The target was a HEAT repeat domain-containing protein from Enterobacteriaceae.

Target sequence: MLSEIVDRLIALTKEREPSVVIAAALALGEGAPDTSDVVECLMSLTENSEPLIKSAGATALGRLYRRRR

Starting minibinder: SSDELDDLEELSILLKVALLIAEILRNYNKMKGSKSKKSKKKAKKKIKKAAKKAKKIIDKNPGNPYLQGLKEPIEAFL

Predicted starting complex, target first:
Amino acid sequence: MLSEIVDRLIALTKEREPSVVIAAALALGEGAPDTSDVVECLMSLTENSEPLIKSAGATALGRLYRRRR
Amino acid sequence: SSDELDDLEELSILLKVALLIAEILRNYNKMKGSKSKKSKKKAKKKIKKAAKKAKKIIDKNPGNPYLQGLKEPIEAFL
Repeated sequence: MLSEIVDRLIALTKEREPSVVIAAALALGEGAPDTSDVVECLMSLTENSEPLIKSAGATALGRLYRRRR
Repeated sequence: SSDELDDLEELSILLKVALLIAEILRNYNKMKGSKSKKSKKKAKKKIKKAAKKAKKIIDKNPGNPYLQGLKEPIEAFL
């Protein structure tokens, strides 16, 4: 249940449409657990050539680490 | 142009659902980490409320494949 929705969000960050990727990234940052899968996903977005996706990835990582529990 | 307005509306809807999913995830973690029966019940109520709101938005947007792909995982929290 929880892992299914997190996995679905991770899959959405792999989509071609930037608006989908951005929305999924921000949801992960705001609510997802601090697991290696989530961190690796968001880290890869910070390497994206698209500036808005890069920014969403960085924002989500900052939010994830600030949100300790 | 109307195409640009439609794109902005689509992004707004996706972000709204994304924030509701984030609320579900946060409260699920609170529920699992809480030792208080009162806090667990409160978190469960927030999860169900957010899931219902998200489902309503998804059902209003049947043509959005990304939202439809989120329907089944969200329904697990109802």

All structures and binding changes here were predicted computationally, and none was checked by experiment.

In trial 1, I21R and A22R left the binder's predicted hold on the target looser than that of the starting sequence, which served as the working design. Both mutations put long, positively charged side chains in place of nonpolar ones in binder helix 1. Neither version could be placed reliably on the target, so I can't point to a lost contact or blame either arginine alone. Both were dropped.

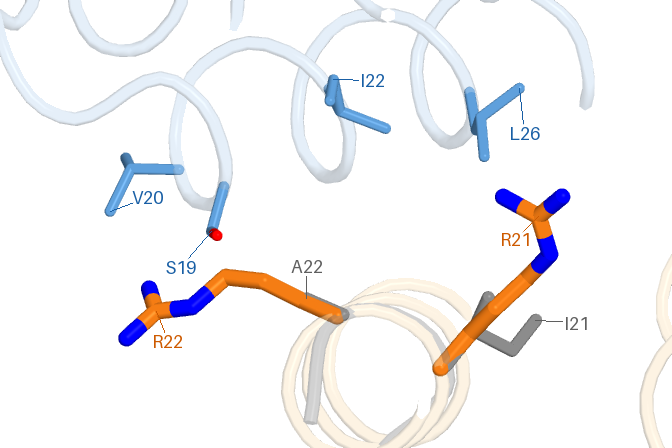
I21R and A22R, with the old binder overlaid on the new pose, old side chains in gray, new ones in orange, and target Ser19, Val20, Ile22 and Leu26 in blue. Only one of the repeated predictions is pictured each time, with dashes for its possible hydrogen bonds; the text goes by what most predictions agree on, which may be fewer bonds.

Engineered into the working design in trial 2, L25N loosened predicted binding and was discarded. This helix 1 mutation traded a hydrophobic leucine for a short, polar amide. The binding mode was uncertain before and after, so a need for nonpolar surface here was only an inference from the chemistry.

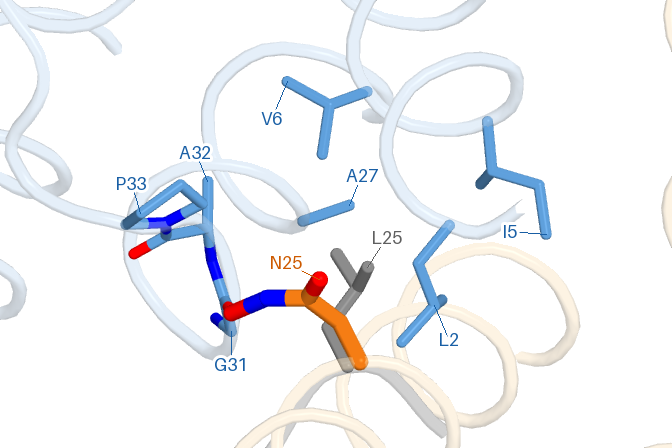
L25N with target Leu2, Ile5, Val6, Gly31 and Ala32.

In trial 3, A22Y with P73A weakened modelled binding, and neither was kept. One added a large ring to binder helix 1, and the other removed proline's backbone constraint from helix 3. There was no dependable pose to explain the loss, and the two effects could not be separated.

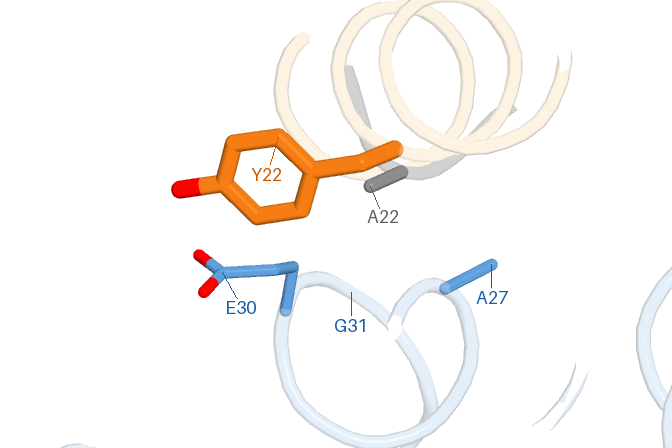
A22Y with target Ala27, Glu30 and Gly31.

What L25Q did in trial 4, basically, was reduce predicted binding, so the leucine stayed. Again, no contacts could be trusted. Glutamine reaches one carbon farther than asparagine, and the fact that both lost suggested that polarity was more of a problem than length.

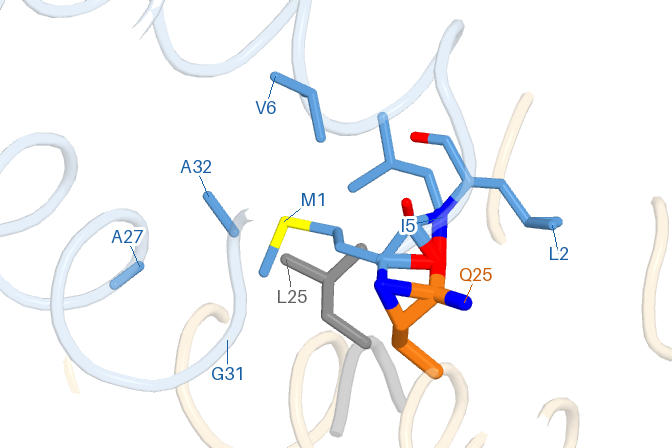
L25Q with target Met1, Leu2, Ile5, Gly31 and Ala32.

Trial 5, G69E, left the computed hold about as it was. Glutamate generally suits a helix better than glycine does, but it also brought a negative charge to binder helix 3. The placement on the target remained unresolved, and the mutation was not adopted.

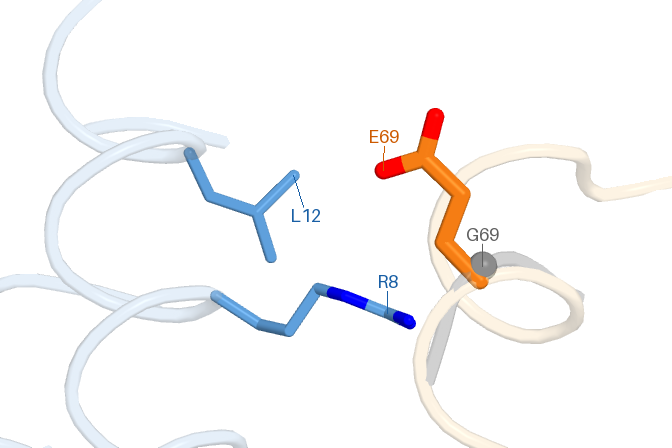
G69E with target Arg8 and Leu12.

Built into helix 3 in trial 6, F77I roughly preserved predicted binding. The phenylalanine version had no reliable pose, whereas this one settled with binder Ile77 against target Leu2 and Ile5. That was a reasonable match of aliphatic side chains, but it brought no clear gain, and the working design kept Phe77.

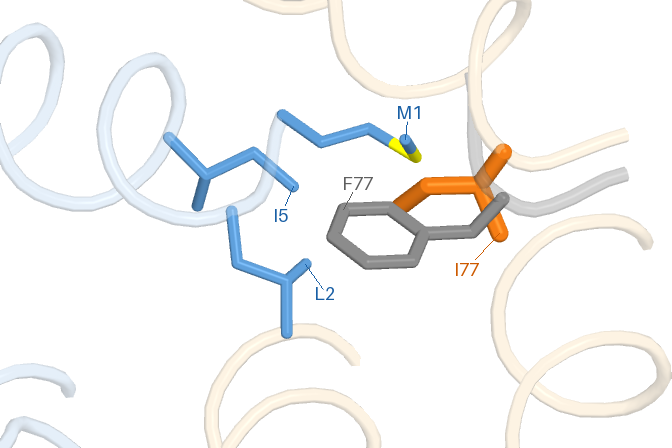
F77I with target Met1, Leu2 and Ile5.

In trial 7, Y28H had essentially no effect on modelled binding. The binder's new His28, in helix 1, rested against target Leu2, as a flat ring can even when it is fairly polar. With no trustworthy tyrosine contacts for comparison, I can't say what the smaller ring changed. It was not carried forward.

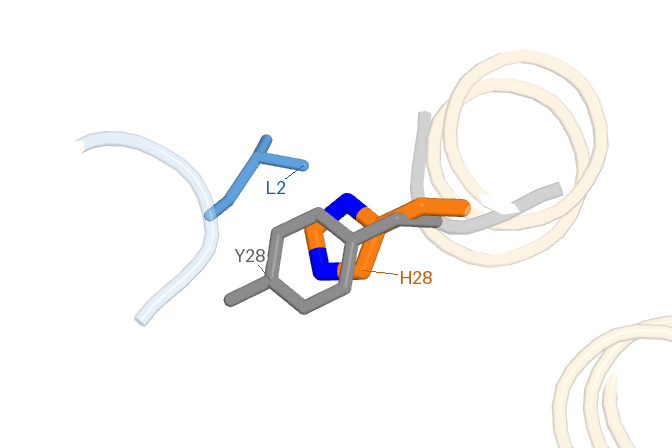
Y28H with target Leu2.

What L25I did in trial 8's wake is told below, but trial 8 itself combined I21M with Y66D, and what the pair did was reduce expected binding. Binder helix 1 got a more flexible hydrophobic residue, while helix 3 lost an aromatic ring for a short acid. Neither complex was well enough defined to show which mattered, and both mutations were set aside.

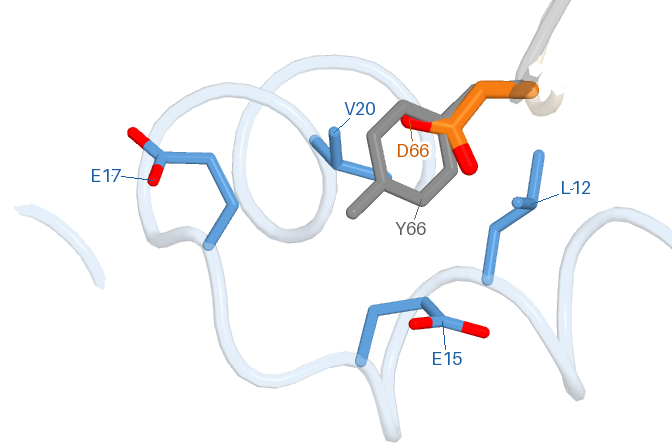
Y66D with target Leu12, Glu15, Glu17 and Val20.

Trial 9, L25I, left the predicted grip much the same. This variant did have a defined pose, with binder Ile25 touching target Leu2, Ile5 and Gly31. Such largely nonpolar surroundings would explain why a leucine isomer was tolerated when the amides were not. The working design retained Leu25.

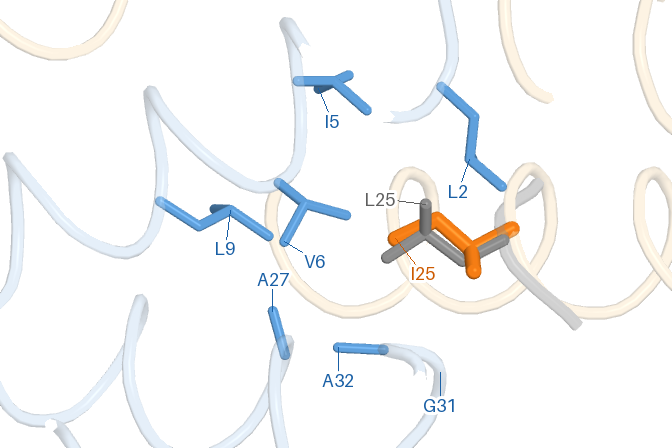
L25I with target Leu2, Ile5, Val6, Leu9 and Gly31.

Introduced in trial 10, L25Y loosened computed binding and was rejected. It gave no credible pose to inspect. My guess is that the rigid ring and its hydroxyl fitted poorly at a position that had accepted aliphatic side chains.

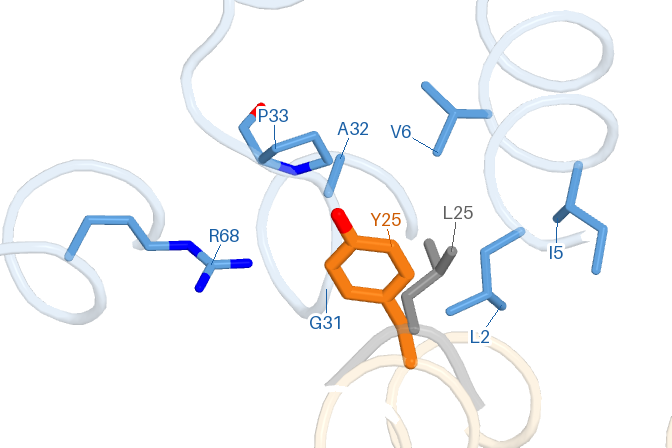
L25Y with target Leu2, Ile5, Gly31, Pro33 and Arg68.

In trial 11, L14Y with I74Y weakened predicted binding. These mutations replaced branched aliphatic residues with bulkier aromatics in binder helices 1 and 3. No reliable contacts were available to explain the result or divide the blame, and the starting sequence remained the working design.

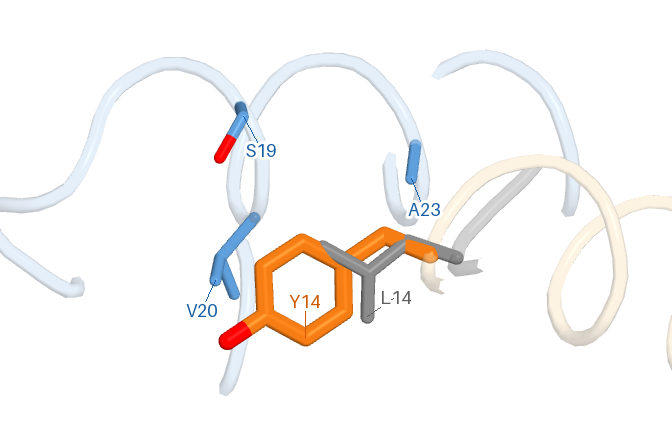
L14Y with target Ser19, Val20 and Ala23.

What L11A and N29Q did together in trial 12 was boost predicted binding by a large margin. Where the starting binder's placement had been uncertain, Gln29 in helix 1 now hydrogen-bonded to the backbone of target Gly31 and lay against target Pro33. Binder Ala11, earlier in the same helix, only grazed target Ser19.

Glutamine's extra carbon may have brought its amide within reach of that target loop, and alanine may have removed bulk that was in the way. Neither mutation was tried alone, so the credit belongs to the pair. Both went into the working design.

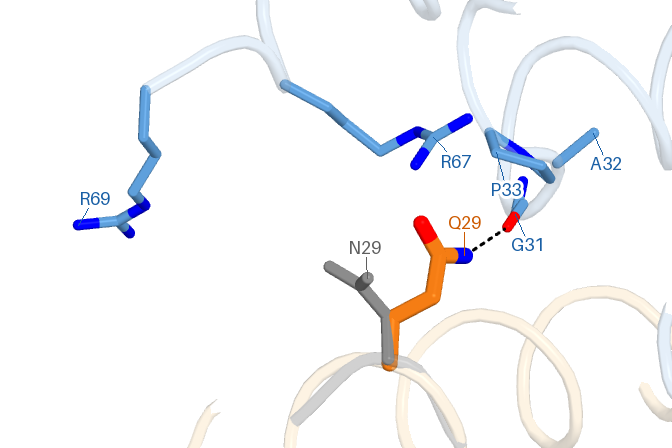
N29Q with target Gly31, Ala32, Pro33, Arg67 and Arg69.

In trial 13, L14T and I21Y left the modelled hold far looser than that of the new working design. Beforehand, binder Leu14 had sat against target Val20 and Ala23, and binder Ile21 against target Ile5 and Leu9. Afterward the binder took a different pose, with its Thr14 at target Glu30 and its Tyr21 at target Ala23. A small polar residue at one hydrophobic contact and a bulky ring at the other plausibly disrupted the seating of helix 1, though either could have been the main cause. Both were dropped.

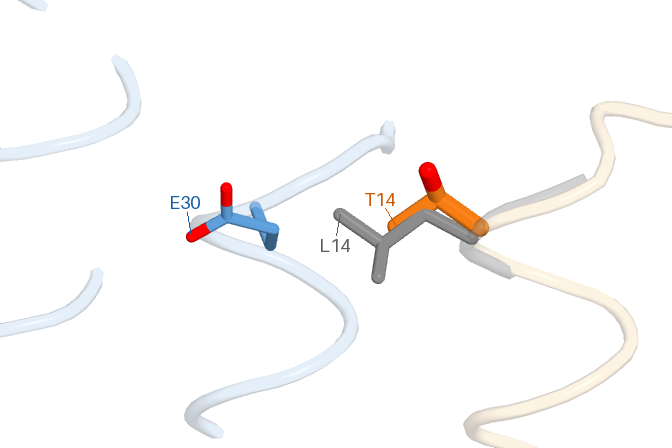
L14T with target Glu30, with the old binder overlaid on the new pose.

Engineered into the working design in trial 14, L25M tightened predicted binding greatly. Binder Leu25 had contacted target Leu2, Ile5, Val6, Gly31 and Ala32. Methionine gave up target Val6, reached target Leu9 and kept the rest, while binder Gln29 picked up a contact with target Leu2.

A longer, unbranched, flexible side chain probably followed this hydrophobic surface better than leucine or isoleucine could, without the polarity of the amides or the rigid bulk of tyrosine. Bear in mind that those other substitutions were made in the starting sequence. L25M was carried forward alongside L11A and N29Q.

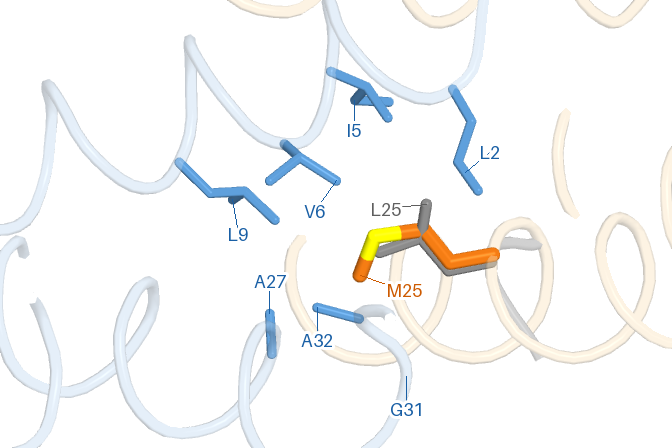
L25M with target Leu2, Ile5, Val6, Leu9, Gly31 and Ala32.

In trial 15, Y66E sharply weakened computed binding. Tyr66, in binder helix 3, had lain across target Leu12, Glu15 and Val20. Glutamate still touched Val20, but lost the other packing and put its negative charge close to the target's Glu15. Lost hydrophobic coverage and charge repulsion were the likely costs. That reading also fits the earlier loss with Y66D, although I21M accompanied it. The tyrosine stayed.

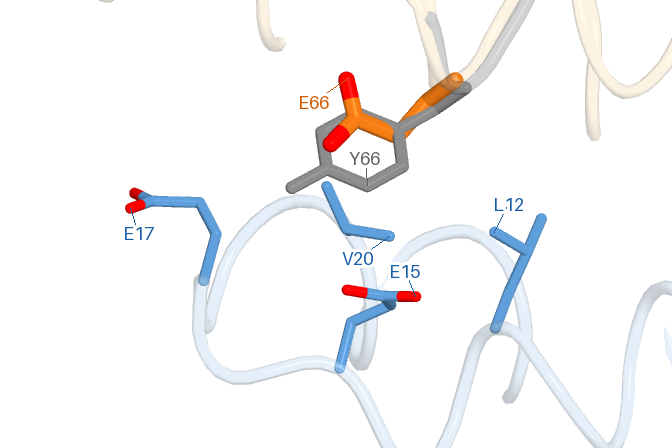
Y66E with target Leu12, Glu15, Glu17 and Val20.

What L14Y did on its own in trial 16 was leave predicted binding about where it was. The side chain kept its contact with target Val20 and exchanged target Ala23 for Ser19. Elsewhere, the contact with target Ala27 passed from binder Ala22 to Ala18, and binder Tyr66 reached target Glu17. The interface seemed to absorb the ring through small trades. This cast some suspicion on I74Y in trial 11, though the background there was different. The working design kept Leu14.

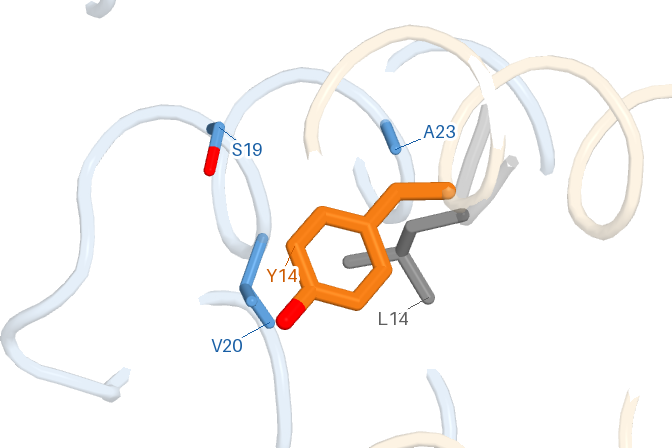
L14Y with target Ser19, Val20 and Ala23.

Trial 17, A76K, left the expected hold essentially unchanged. Ala76, in binder helix 3, had only brushed target Met1, whereas lysine lay against target Glu4 and formed a salt bridge with it. The charges matched, but the cost of shedding water and ordering a flexible side chain may have offset the attraction. The mutation was not retained.

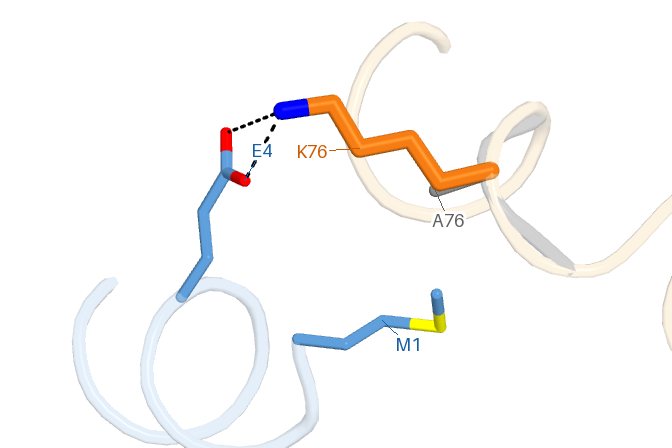
A76K with target Met1 and Glu4.

The best design overall came from trial 14. It carried L11A, L25M and N29Q, had a confidently modelled interface, and was predicted to bind far better than the start.

Final sequence: SSDELDDLEEASILLKVALLIAEIMRNYQKMKGSKSKKSKKKAKKKIKKAAKKAKKIIDKNPGNPYLQGLKEPIEAFL

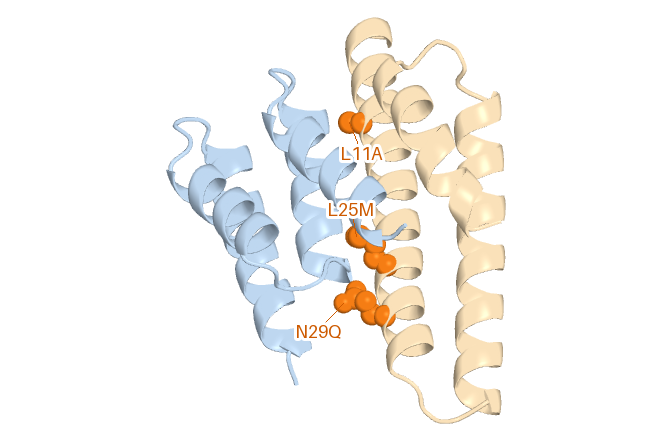
The whole final complex, with the target in pale blue, the binder in pale orange, and side chains that differ from the start as orange spheres.

For this target, the predictions favored a mostly hydrophobic face built from binder helices 1 and 3. The clearest preference was at binder position 25, where a flexible, nonpolar methionine spanned target Leu2, Ile5 and Leu9 as well as Gly31 and Ala32. Binder Ile21, Tyr28, Pro73 and Phe77 added packing around target Leu2 and Ile5. Binder Leu14 covered target Val20 and Ala23, with tyrosine tolerated in its place, and the binder's aromatic Tyr66 covered target Leu12 and Val20. Hydrogen bonds ran from binder Arg26 and Gln29 to the target backbone at Glu30 and Gly31, and that glutamine was favored in combination with a small alanine at binder position 11.

The predictions argued against amides or tyrosine at binder position 25, and against an acid at position 66, next to target Glu15. Every variant that replaced binder Ile21 or enlarged Ala22 also lost ground, although each carried two mutations. An added salt bridge to target Glu4 brought no clear predicted benefit, so I would attend first to hydrophobic fit and to reaching the target backbone.